The target is the bacterial ubiquinol-cytochrome C reductase iron-sulfur subunit.

Target sequence: MGLKTVVYFLPRPPKKVFVKAEELPPAGTLKVKEEFFMVRPSDGHLRILSRRCPHLGCTVNYSSGEDLFICPCHQSRFALTGAYLSGPAKKDLVKIKWEKVEGGIILEIPG

Starting antibody Fv, with its heavy and light chains each numbered sequentially: VH: QVQLVQSGAEVKKPGASVKVSCKASGYFFKAWIINWVRQAPRQGLEWMGMIDPTDGDTRYAQKFKDRVTMTRDTSTSTVYMELSSLRSEDTAVYYCAREEVLRKAASTPVYWGQGTLVTVSS VL: DIVMTQTPLSLSVTPGQPASISCRSSESLLASDGGSFLYWYLHKPGQPPQLLIYLASNRFSGVPDRFSGSGSGTDFTLKISRVEAEDVGVYYCMQNKKSPRTFGGGTKVEIK

This is the structural model for those sequences.
């Protein structure tokens, strides 16, 4: 049994992700990453939201036509703040903590 | 029908605090940012800050950050703006305003409360 | 803070004639998609401000087509092709690129 096998039997740790400053969305835009949304409203306040739907863990998508986050599995809908609007999720999207560092931000994706 | 209904006019002495309420209706309260903007007599509009009702996160203009506190109560769909250490130059009409997303997270205040006159006089 | 400078401070217009209001920002308001984070509001006495133009040139829903916005970067203009009595009030530009959001000093429009 190797180190890989031991990790398999343990709870998944949170993982840290570095995002370069030049990869952050400009004010008034958003970017969709594999595991999270980065939302920067016009005021410049950065918001990082998990794409994991609180219902059953499907990956939530951005709908540009509706300017909403919509889960494809059961059509839960969320505002760009991450607030729950409708559907079976019944919980807000998780806000991911982040901190400024030199050259960008460090964020911690829950396990 | 989005509605923001603010508390009534207040008269305060210098050094006191004021807490203005803004009750929201007609939409999912937690889903949209609320801004606070004021206008002093014969002056222009001045942005004070904003609150995300989802979790109570705030951003304040630097001018006010040591004196302003914005809070929300999700059970009553109400936001509050409290301004402390009042001065005569804080006499103004205070507005709450709901942010509206117009294009791809580009947004601005669109739905406004009726305004609350706060008069600070000795 | 980004300083927004409006001219003129006031404008007296014969009904049916055009009006033009200028707004200049101390920093570029360009957005990544080519628009600008510049907004125009009308503030009538006894009413809250109402949005007229967003992102420099887009009319908000329900705003008459006699209102138009133009400009990019640092220089912006609001035009009213034919001023009507209901257009009286104070017009403000506002920038929303950088916190804190800041307004111009306002332009009062009156009917002559």
């Amino acid at each position: 049994m190797g180190l890989k096998t031991v990790v398999y039997f343990l709870p998944r740790p949170p993982k840290k992700v570095f995002v370069k400053a030049e990869e952050l969305p400009p004010a008034g835009t958003l970017k969709v990453k594999e595991e999270f949304f980065m939302v920067r409203p016009s005021d410049g306040h950065l918001r990082i939201l998990s794409r994991r739907c609180p219902h059953l863990g499907c990956t939530v998508n951005y709908s540009s036509g509706e300017d909403l986050f919509i889960c494809p599995c059961h059509q839960s809908r969320f505002a760009l703040t991450g607030a729950y609007l409708s559907g079976p999720a019944k919980k807000d999207l998780v806000k991911i903590k982040w901190e400024k560092v030199e050259g960008g931000i460090i964020l911690e994706i829950p396990g | 029908q989005v509605q923001l209904v603010q508390s009534g006019a207040e008269v305060k002495k210098p050094g006191a605090s004021v807490k203005v309420s803004c009750k929201a209706s007609g939409y999912f309260f937690k889903a949209w940012i609320i801004n606070w903007v004021r206008q002093a007599p014969r002056q222009g509009l001045e942005w004070m800050g904003m609150i995300d009702p989802t979790d109570g996160d705030t951003r304040y203009a630097q001018k006010f950050k040591d004196r302003v506190t914005m809070t929300r109560d999700t059970s009553t769909s109400t936001v509050y703006m409290e301004l402390s250490s009042l001065r005569s130059e804080d006499t103004a009409v205070y507005y709450c305003a709901r942010e509206e997303v117009l294009r791809k997270a580009a947004s601005t205040p669109v739905y406004w409360g009726q305004g609350t006159l706060v008069t600070v006089s000795s | 803070d980004i300083v927004m400078t409006q001219t003129p401070l006031s404008l007296s217009v014969t009904p049916g004639q055009p009006a033009s209001i200028s707004c200049r920002s101390s920093e570029s308001l360009l957005a990544s998609d080519g628009g600008s984070f510049l907004y125009w509001y009308l503030h009538k006495p006894g009413q809250p401000p109402q949005l007229l133009i967003y992102l420099a040139s887009n009319r908000f829903s329900g705003v008459p087509d006699r209102f138009s916005g133009s400009g990019s970067g640092t220089d912006f203009t609001l035009k009213i092709s034919r001023v009507e009595a209901e257009d009286v009030g104070v017009y403000y530009c506002m920038q929303n690129k950088k916190s804190p959001r800041t307004f111009g000093g306002g332009t009062k429009v009156e009917i002559k």

All structures and binding effects described here are computed predictions, with no experimental measurement behind them.

## Heavy Lys104Gln

What happens when heavy Lys104Gln removes a positive charge from CDR-H3? The mutant is expected to be a stronger binder than the start and becomes the reference, the best design so far, on which subsequent swaps are made.

Lysine only grazes target Gly28, Thr29, Tyr62 and Asp67, whereas glutamine rests against Thr29. Next door, heavy Ala105 gains a backbone hydrogen bond with target Gly28. The loop may settle better without the lysine, enough to outweigh the contacts that heavy Asp52 and Asp55 lose with target Lys95.

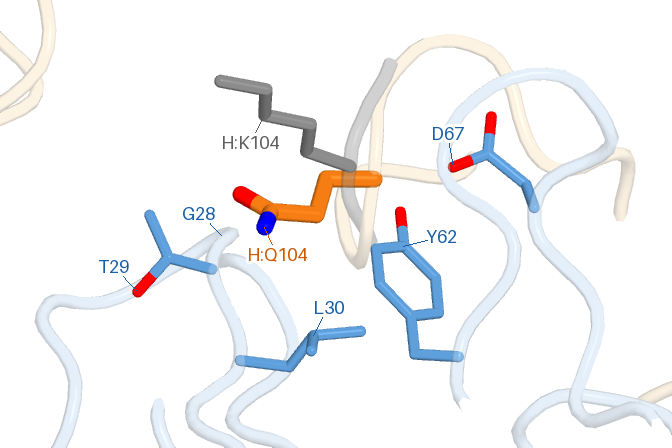
Heavy Lys104Gln, with the old side chain gray, the new one orange, and target Gly28, Thr29, Leu30, Tyr62 and Asp67 blue. Dashes in these pictures mark polar contacts in a single prediction; only those that persist from model to model count as bonds in the text.

## Heavy Trp32His and Ala106Val

How does heavy Trp32His in CDR-H1 combine with heavy Ala106Val in CDR-H3? The pair is expected to give a stronger binder, and both swaps join the reference.

Heavy position 32 has no steady target contact with either ring. Valine, however, fits against target Gly28, which alanine hardly reaches, and glycine's exposed backbone plausibly suits the extra bulk. Heavy Ile33, Asp52 and Thr54 also gain contacts with target Thr81, Lys95 and Asp92, respectively. Neither swap can take the credit alone.

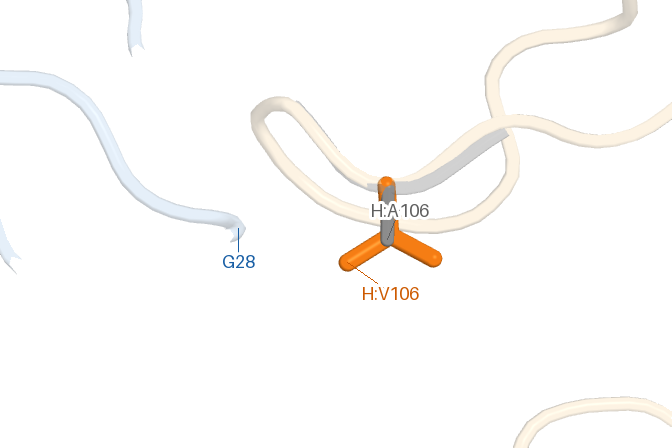
Heavy Ala106Val beside target Gly28.

## Heavy Ala31Glu and light Phe37Tyr

What follows from heavy Ala31Glu in CDR-H1 together with light Phe37Tyr in CDR-L1? A much weaker binder is expected, so the reference stays.

In the reference, heavy Ala31 skims target Ala79, Thr81, Ala83 and Leu85, while light Phe37 lies against target Ala27, Gly28 and Ser42. The mutant cannot be placed reliably on the target. Either the added charge or the added hydroxyl could be hard to accommodate.

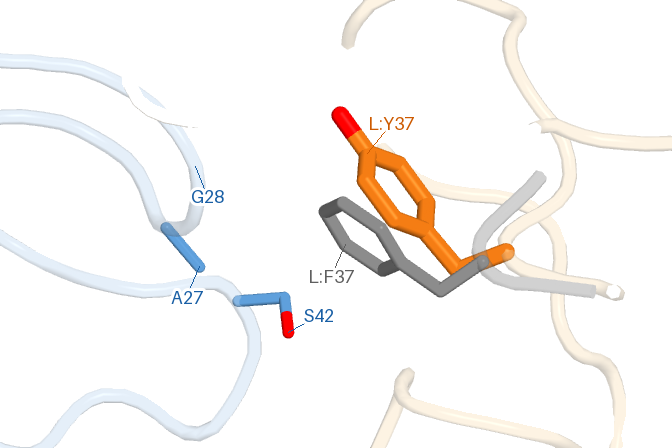
Light Phe37Tyr, laid onto the reference pose, with target Ala27, Gly28 and Ser42.

## Heavy Arg59Ser and Leu102His

Where do heavy Arg59Ser in CDR-H2 and heavy Leu102His in CDR-H3 leave the design? It is expected to be a weaker binder, and neither swap is kept.

Arginine forms a salt bridge with target Asp43 and leans on target His45. Short, neutral serine loses the bridge and scarcely reaches the histidine. Since heavy position 102 has no steady contact before or after, the missing arginine is the likelier cause, though it is not tested alone.

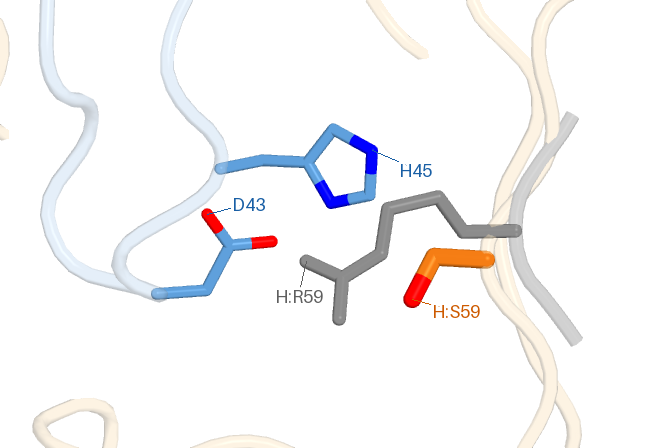
Heavy Arg59Ser with target Asp43 and His45.

## Heavy Val101Pro and Gln104Gly

How does CDR-H3 respond to heavy Val101Pro and Gln104Gly? Predicted binding is about the same, and the reference is retained.

Valine's packing against target Asp67 and Leu80 disappears with proline. Glutamine, which in the reference touches target Thr29 and hydrogen bonds with Leu30 and Asp67, gives way to a glycine with only faint contacts. The contacts do not explain why these losses cost so little.

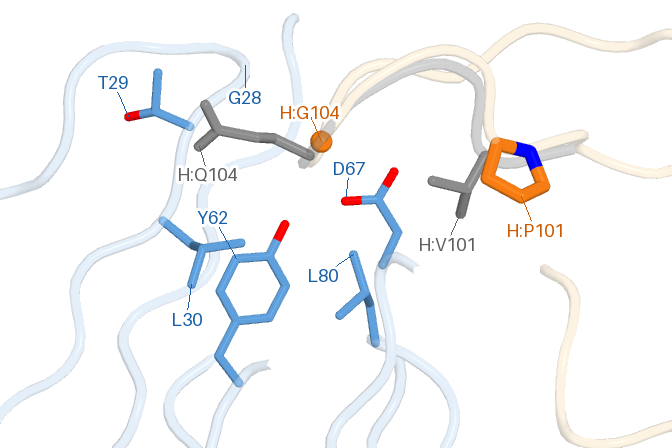
Heavy Val101Pro and Gln104Gly among target Gly28, Thr29, Leu30, Tyr62, Asp67 and Leu80.

## Heavy Gln104Leu and light Phe37Tyr

What if heavy Gln104Leu in CDR-H3 accompanies light Phe37Tyr in CDR-L1? This mutant is expected to be a far weaker binder and is set aside.

Leucine meets target Tyr62 in place of glutamine's partners, and heavy Val101 loses target Asp67. The light-chain tyrosine keeps target Ser42 but gives up Ala27 and Gly28. Both mutants carrying light Phe37Tyr fare badly, which casts suspicion on the hydroxyl without isolating it.

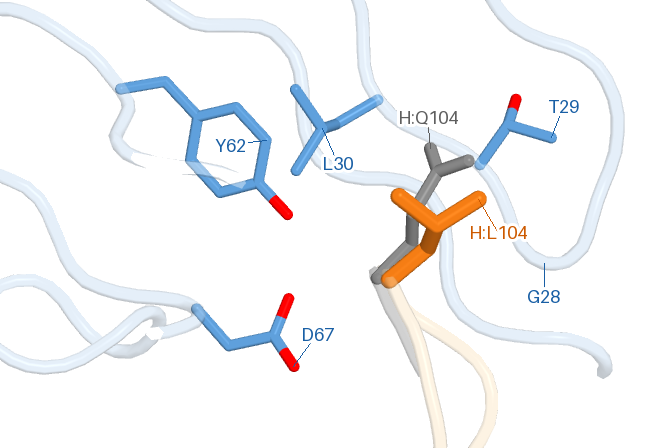
Heavy Gln104Leu with target Gly28, Thr29, Leu30, Tyr62 and Asp67.

## Heavy Ile33Val

Does trimming one carbon from CDR-H1 through heavy Ile33Val matter? The mutant is expected to be a comparable binder, and isoleucine stays.

Isoleucine sits against target Thr81, while valine only brushes Thr81 and Arg47. Heavy Lys30 meanwhile gains a backbone hydrogen bond to that threonine, so the lost packing may be either minor or compensated.

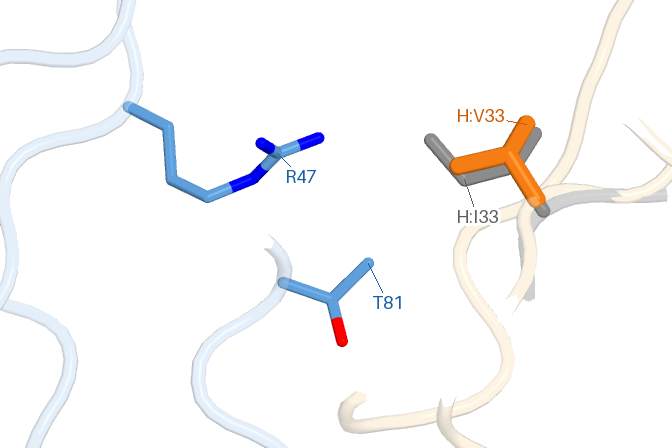
Heavy Ile33Val near target Arg47 and Thr81.

## Heavy Thr54Arg and Asp55Glu

What comes of lengthening two CDR-H2 side chains with heavy Thr54Arg and Asp55Glu? The expectation is a much weaker binder, and both swaps are dropped.

In the reference, threonine hydrogen bonds to target Thr81 and touches Asp92, while heavy Asp55 forms a salt bridge with target Lys95. No dependable pose emerges for the mutant. A positive arginine near that lysine, or a displaced carboxylate, might be responsible, but both ideas are conjecture.

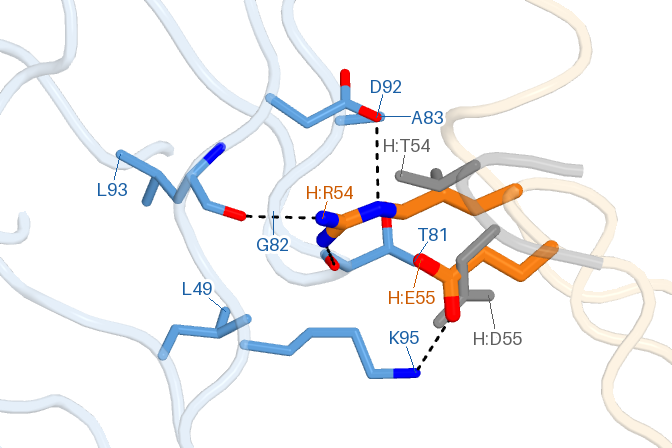
Heavy Thr54Arg and Asp55Glu with target residues including Thr81, Asp92 and Lys95.

## Light Phe37Gln

How does an amide compare with a ring when light Phe37Gln is made in CDR-L1? The mutant is expected to be a weaker binder, so phenylalanine remains.

Glutamine hydrogen bonds to the backbone of target Ala27 but loses the ring's packing across Ala27, Gly28 and Ser42. New backbone hydrogen bonds from heavy Lys30 and Val106 do not make up the difference. This single swap suggests that the patch prefers a broad nonpolar face.

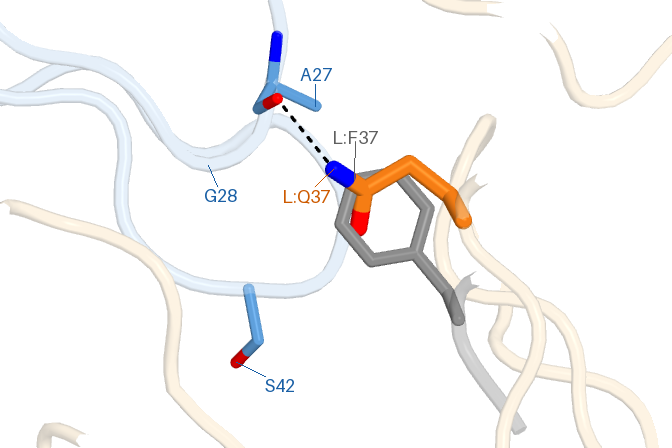
Light Phe37Gln beside target Ala27, Gly28 and Ser42.

## Heavy Val106Pro and light Lys98Gln

What is the effect of heavy Val106Pro in CDR-H3 plus light Lys98Gln in CDR-L3? Together they are expected to make a far weaker binder, and the reference stands.

Before the swaps, valine covers target Gly28 and lysine makes only glancing contact with target Asp43. The mutant's placement is too uncertain to read. Proline restricts the backbone and lacks an amide hydrogen, so it may distort the loop, although the lost charge could also contribute.

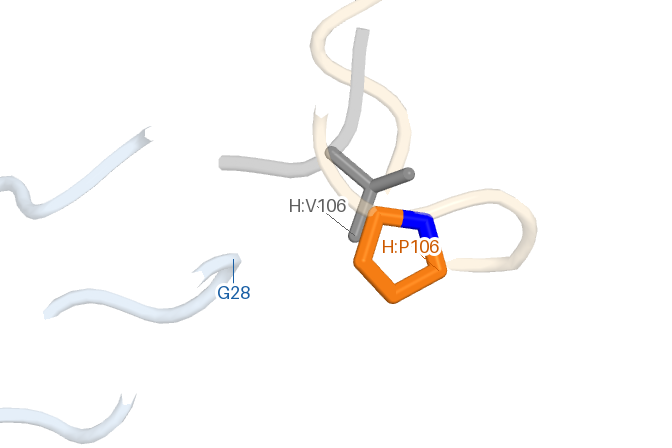
Heavy Val106Pro next to target Gly28.

## Heavy Gln104Tyr and Ala105Leu

How does CDR-H3 fare with the larger side chains of heavy Gln104Tyr and Ala105Leu? A much weaker binder is predicted, and neither is carried forward.

Tyrosine preserves glutamine's hydrogen bonds and adds packing, while leucine extends to target Leu30, Val39 and Leu80. Light Arg101 even gains a salt bridge with target Asp43. Yet the backbone bond at heavy position 105 moves from target Gly28 to Ser42, and heavy Val101 loses target Asp67 and Leu80. The bulk may shift the loop, so extra contacts need not mean a better fit.

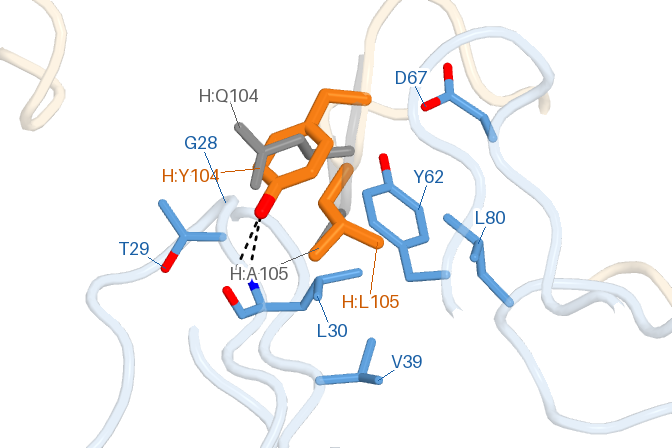
Heavy Gln104Tyr and Ala105Leu amid target Gly28, Thr29, Leu30, Val39, Tyr62, Asp67 and Leu80.

## Heavy Phe28Thr and Thr54Met

What do heavy Phe28Thr in CDR-H1 and heavy Thr54Met in CDR-H2 do together? The result is expected to be a stronger binder and becomes the new reference.

Threonine at heavy position 28 still rests on target Leu85. Methionine gives up a hydrogen bond to target Thr81 but spreads across Thr81, Gly82, Ala83 and Asp92. Its flexible, nonpolar chain may follow this target loop well, though the swaps are not separated. The gain comes despite heavy Ile33 losing target Thr81 and heavy Asp52 losing its bridge to target Lys95.

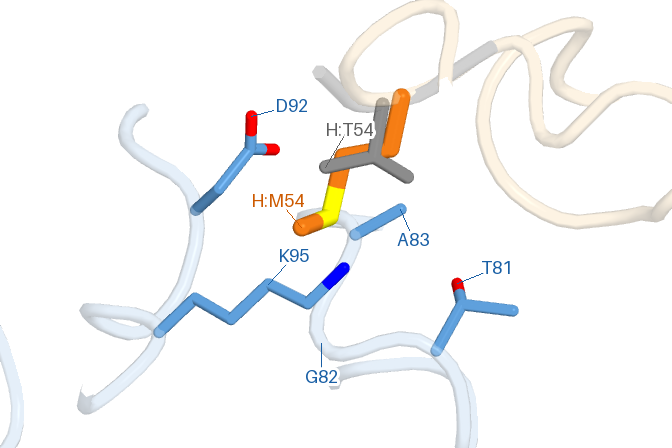
Heavy Thr54Met with target Thr81, Gly82, Ala83, Asp92 and Lys95.

## Heavy Ile33Val and Val101Ile

Do heavy Ile33Val in CDR-H1 and heavy Val101Ile in CDR-H3 shift the balance? Expected binding is essentially unchanged, so neither is adopted.

Heavy position 33 now only skims target Arg47 with either side chain. Isoleucine at heavy position 101 keeps target Asp67 but loses Leu80. Both sites appear to tolerate exchanges between these similar branched residues.

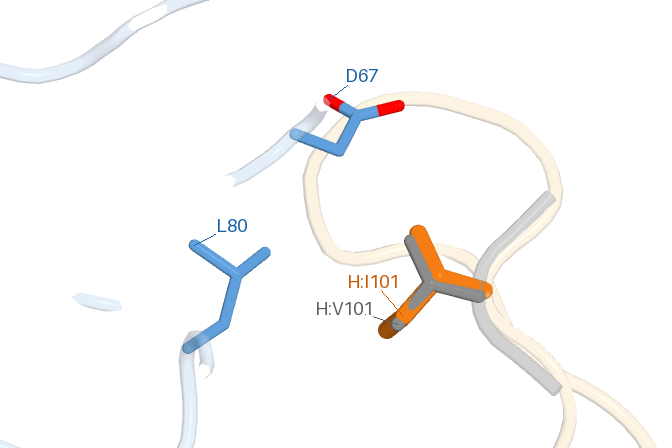
Heavy Val101Ile beside target Asp67 and Leu80.

## Heavy Ile33Gln and Ala105Glu

What happens when heavy Ile33Gln and Ala105Glu bring polar groups into CDR-H1 and CDR-H3? The mutant is expected to be a weaker binder and is not kept.

Glutamine makes only slight contact with target Arg47 and Thr81. Glutamate keeps the backbone bond with target Gly28, adds one with Ser42, reaches Val39, Arg40 and Leu80, and forms a salt bridge with Arg47. As in the leucine mutant at this position, heavy Val101 loses target Leu80. Crowding or the cost of burying a charge may outweigh the gains, but the glutamine could share the blame.

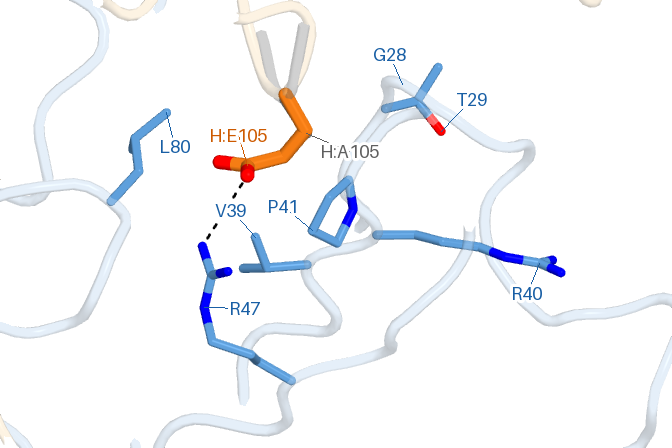
Heavy Ala105Glu among target Gly28, Thr29, Val39, Arg40, Pro41, Arg47 and Leu80.

## Heavy Val101Ala and Val106Leu

What if bulk is redistributed within CDR-H3 by heavy Val101Ala and Val106Leu? A weaker binder is expected, and both valines stay.

Alanine loses target Asp67 and Leu80. Leucine still covers target Gly28 and adds a backbone bond there, but light Ser32 comes away from target Pro26. Heavy Asp52 gains salt bridges with target Arg47 and Lys95. Because the earlier heavy Pro101 mutant loses the same packing as alanine without evident cost, leucine may contribute by disturbing the nearby light-chain contact.

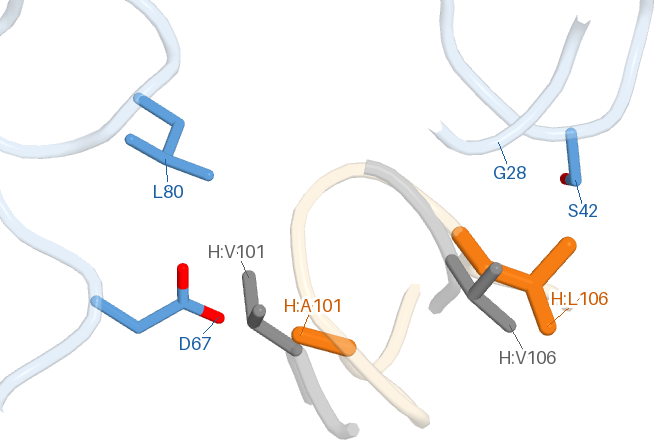
Heavy Val101Ala and Val106Leu with target Gly28, Ser42, Asp67 and Leu80.

## Heavy Lys30Arg

Does heavy Lys30Arg, exchanging one positive residue for another in CDR-H1, make a difference? The mutant is expected to be about as strong a binder as the reference, which keeps its lysine.

Both side chains form a salt bridge with target Asp92, suggesting that either supplies the useful charge. Extra packing by heavy Ala31, Ile33 and Met54 brings no clear benefit.

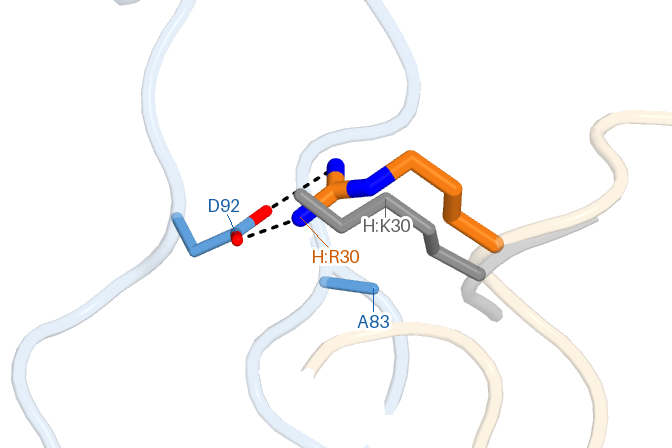
Heavy Lys30Arg near target Ala83 and Asp92.

## What the predictions favor

The best design in the series carries heavy Phe28Thr, Trp32His, Thr54Met, Lys104Gln and Ala106Val, with the light chain unchanged. Its interface is modelled with confidence, and it is expected to be a much stronger binder than the start.

Its sequence: VH: QVQLVQSGAEVKKPGASVKVSCKASGYTFKAHIINWVRQAPRQGLEWMGMIDPMDGDTRYAQKFKDRVTMTRDTSTSTVYMELSSLRSEDTAVYYCAREEVLRQAVSTPVYWGQGTLVTVSS VL: DIVMTQTPLSLSVTPGQPASISCRSSESLLASDGGSFLYWYLHKPGQPPQLLIYLASNRFSGVPDRFSGSGSGTDFTLKISRVEAEDVGVYYCMQNKKSPRTFGGGTKVEIK

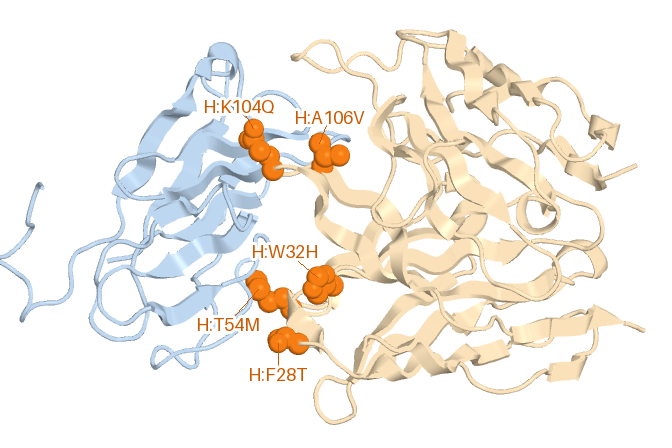
The whole final complex, with the target pale blue, the binder pale orange, and side chains that differ from the start as orange spheres.

The predictions favor close coverage of target Pro26 through Leu30. Heavy Gln104, a small heavy Ala105 and a branched heavy Val106 provide it alongside light Ser32 and the nonpolar ring of light Phe37. Nearby, light Asn96 hydrogen bonds to target Ser42, and the more tolerant heavy position 101 meets target Asp67 and Leu80.

Elsewhere, the favored design lays flexible heavy Met54 along target Thr81 through Ala83, and threonine suffices at heavy position 28 against target Leu85. Complementary charges complete the interface: heavy Arg59 faces target Asp43, heavy Asp55 faces target Lys95, and lysine or arginine at heavy position 30 faces target Asp92.

The predictions disfavor lysine at heavy position 104 and glutamine at light position 37. On the less certain evidence of paired swaps, they also caution against light Tyr37, heavy Ser59, heavy Arg54 with Glu55, bulky replacements at heavy positions 104 and 105, and proline or leucine at heavy position 106.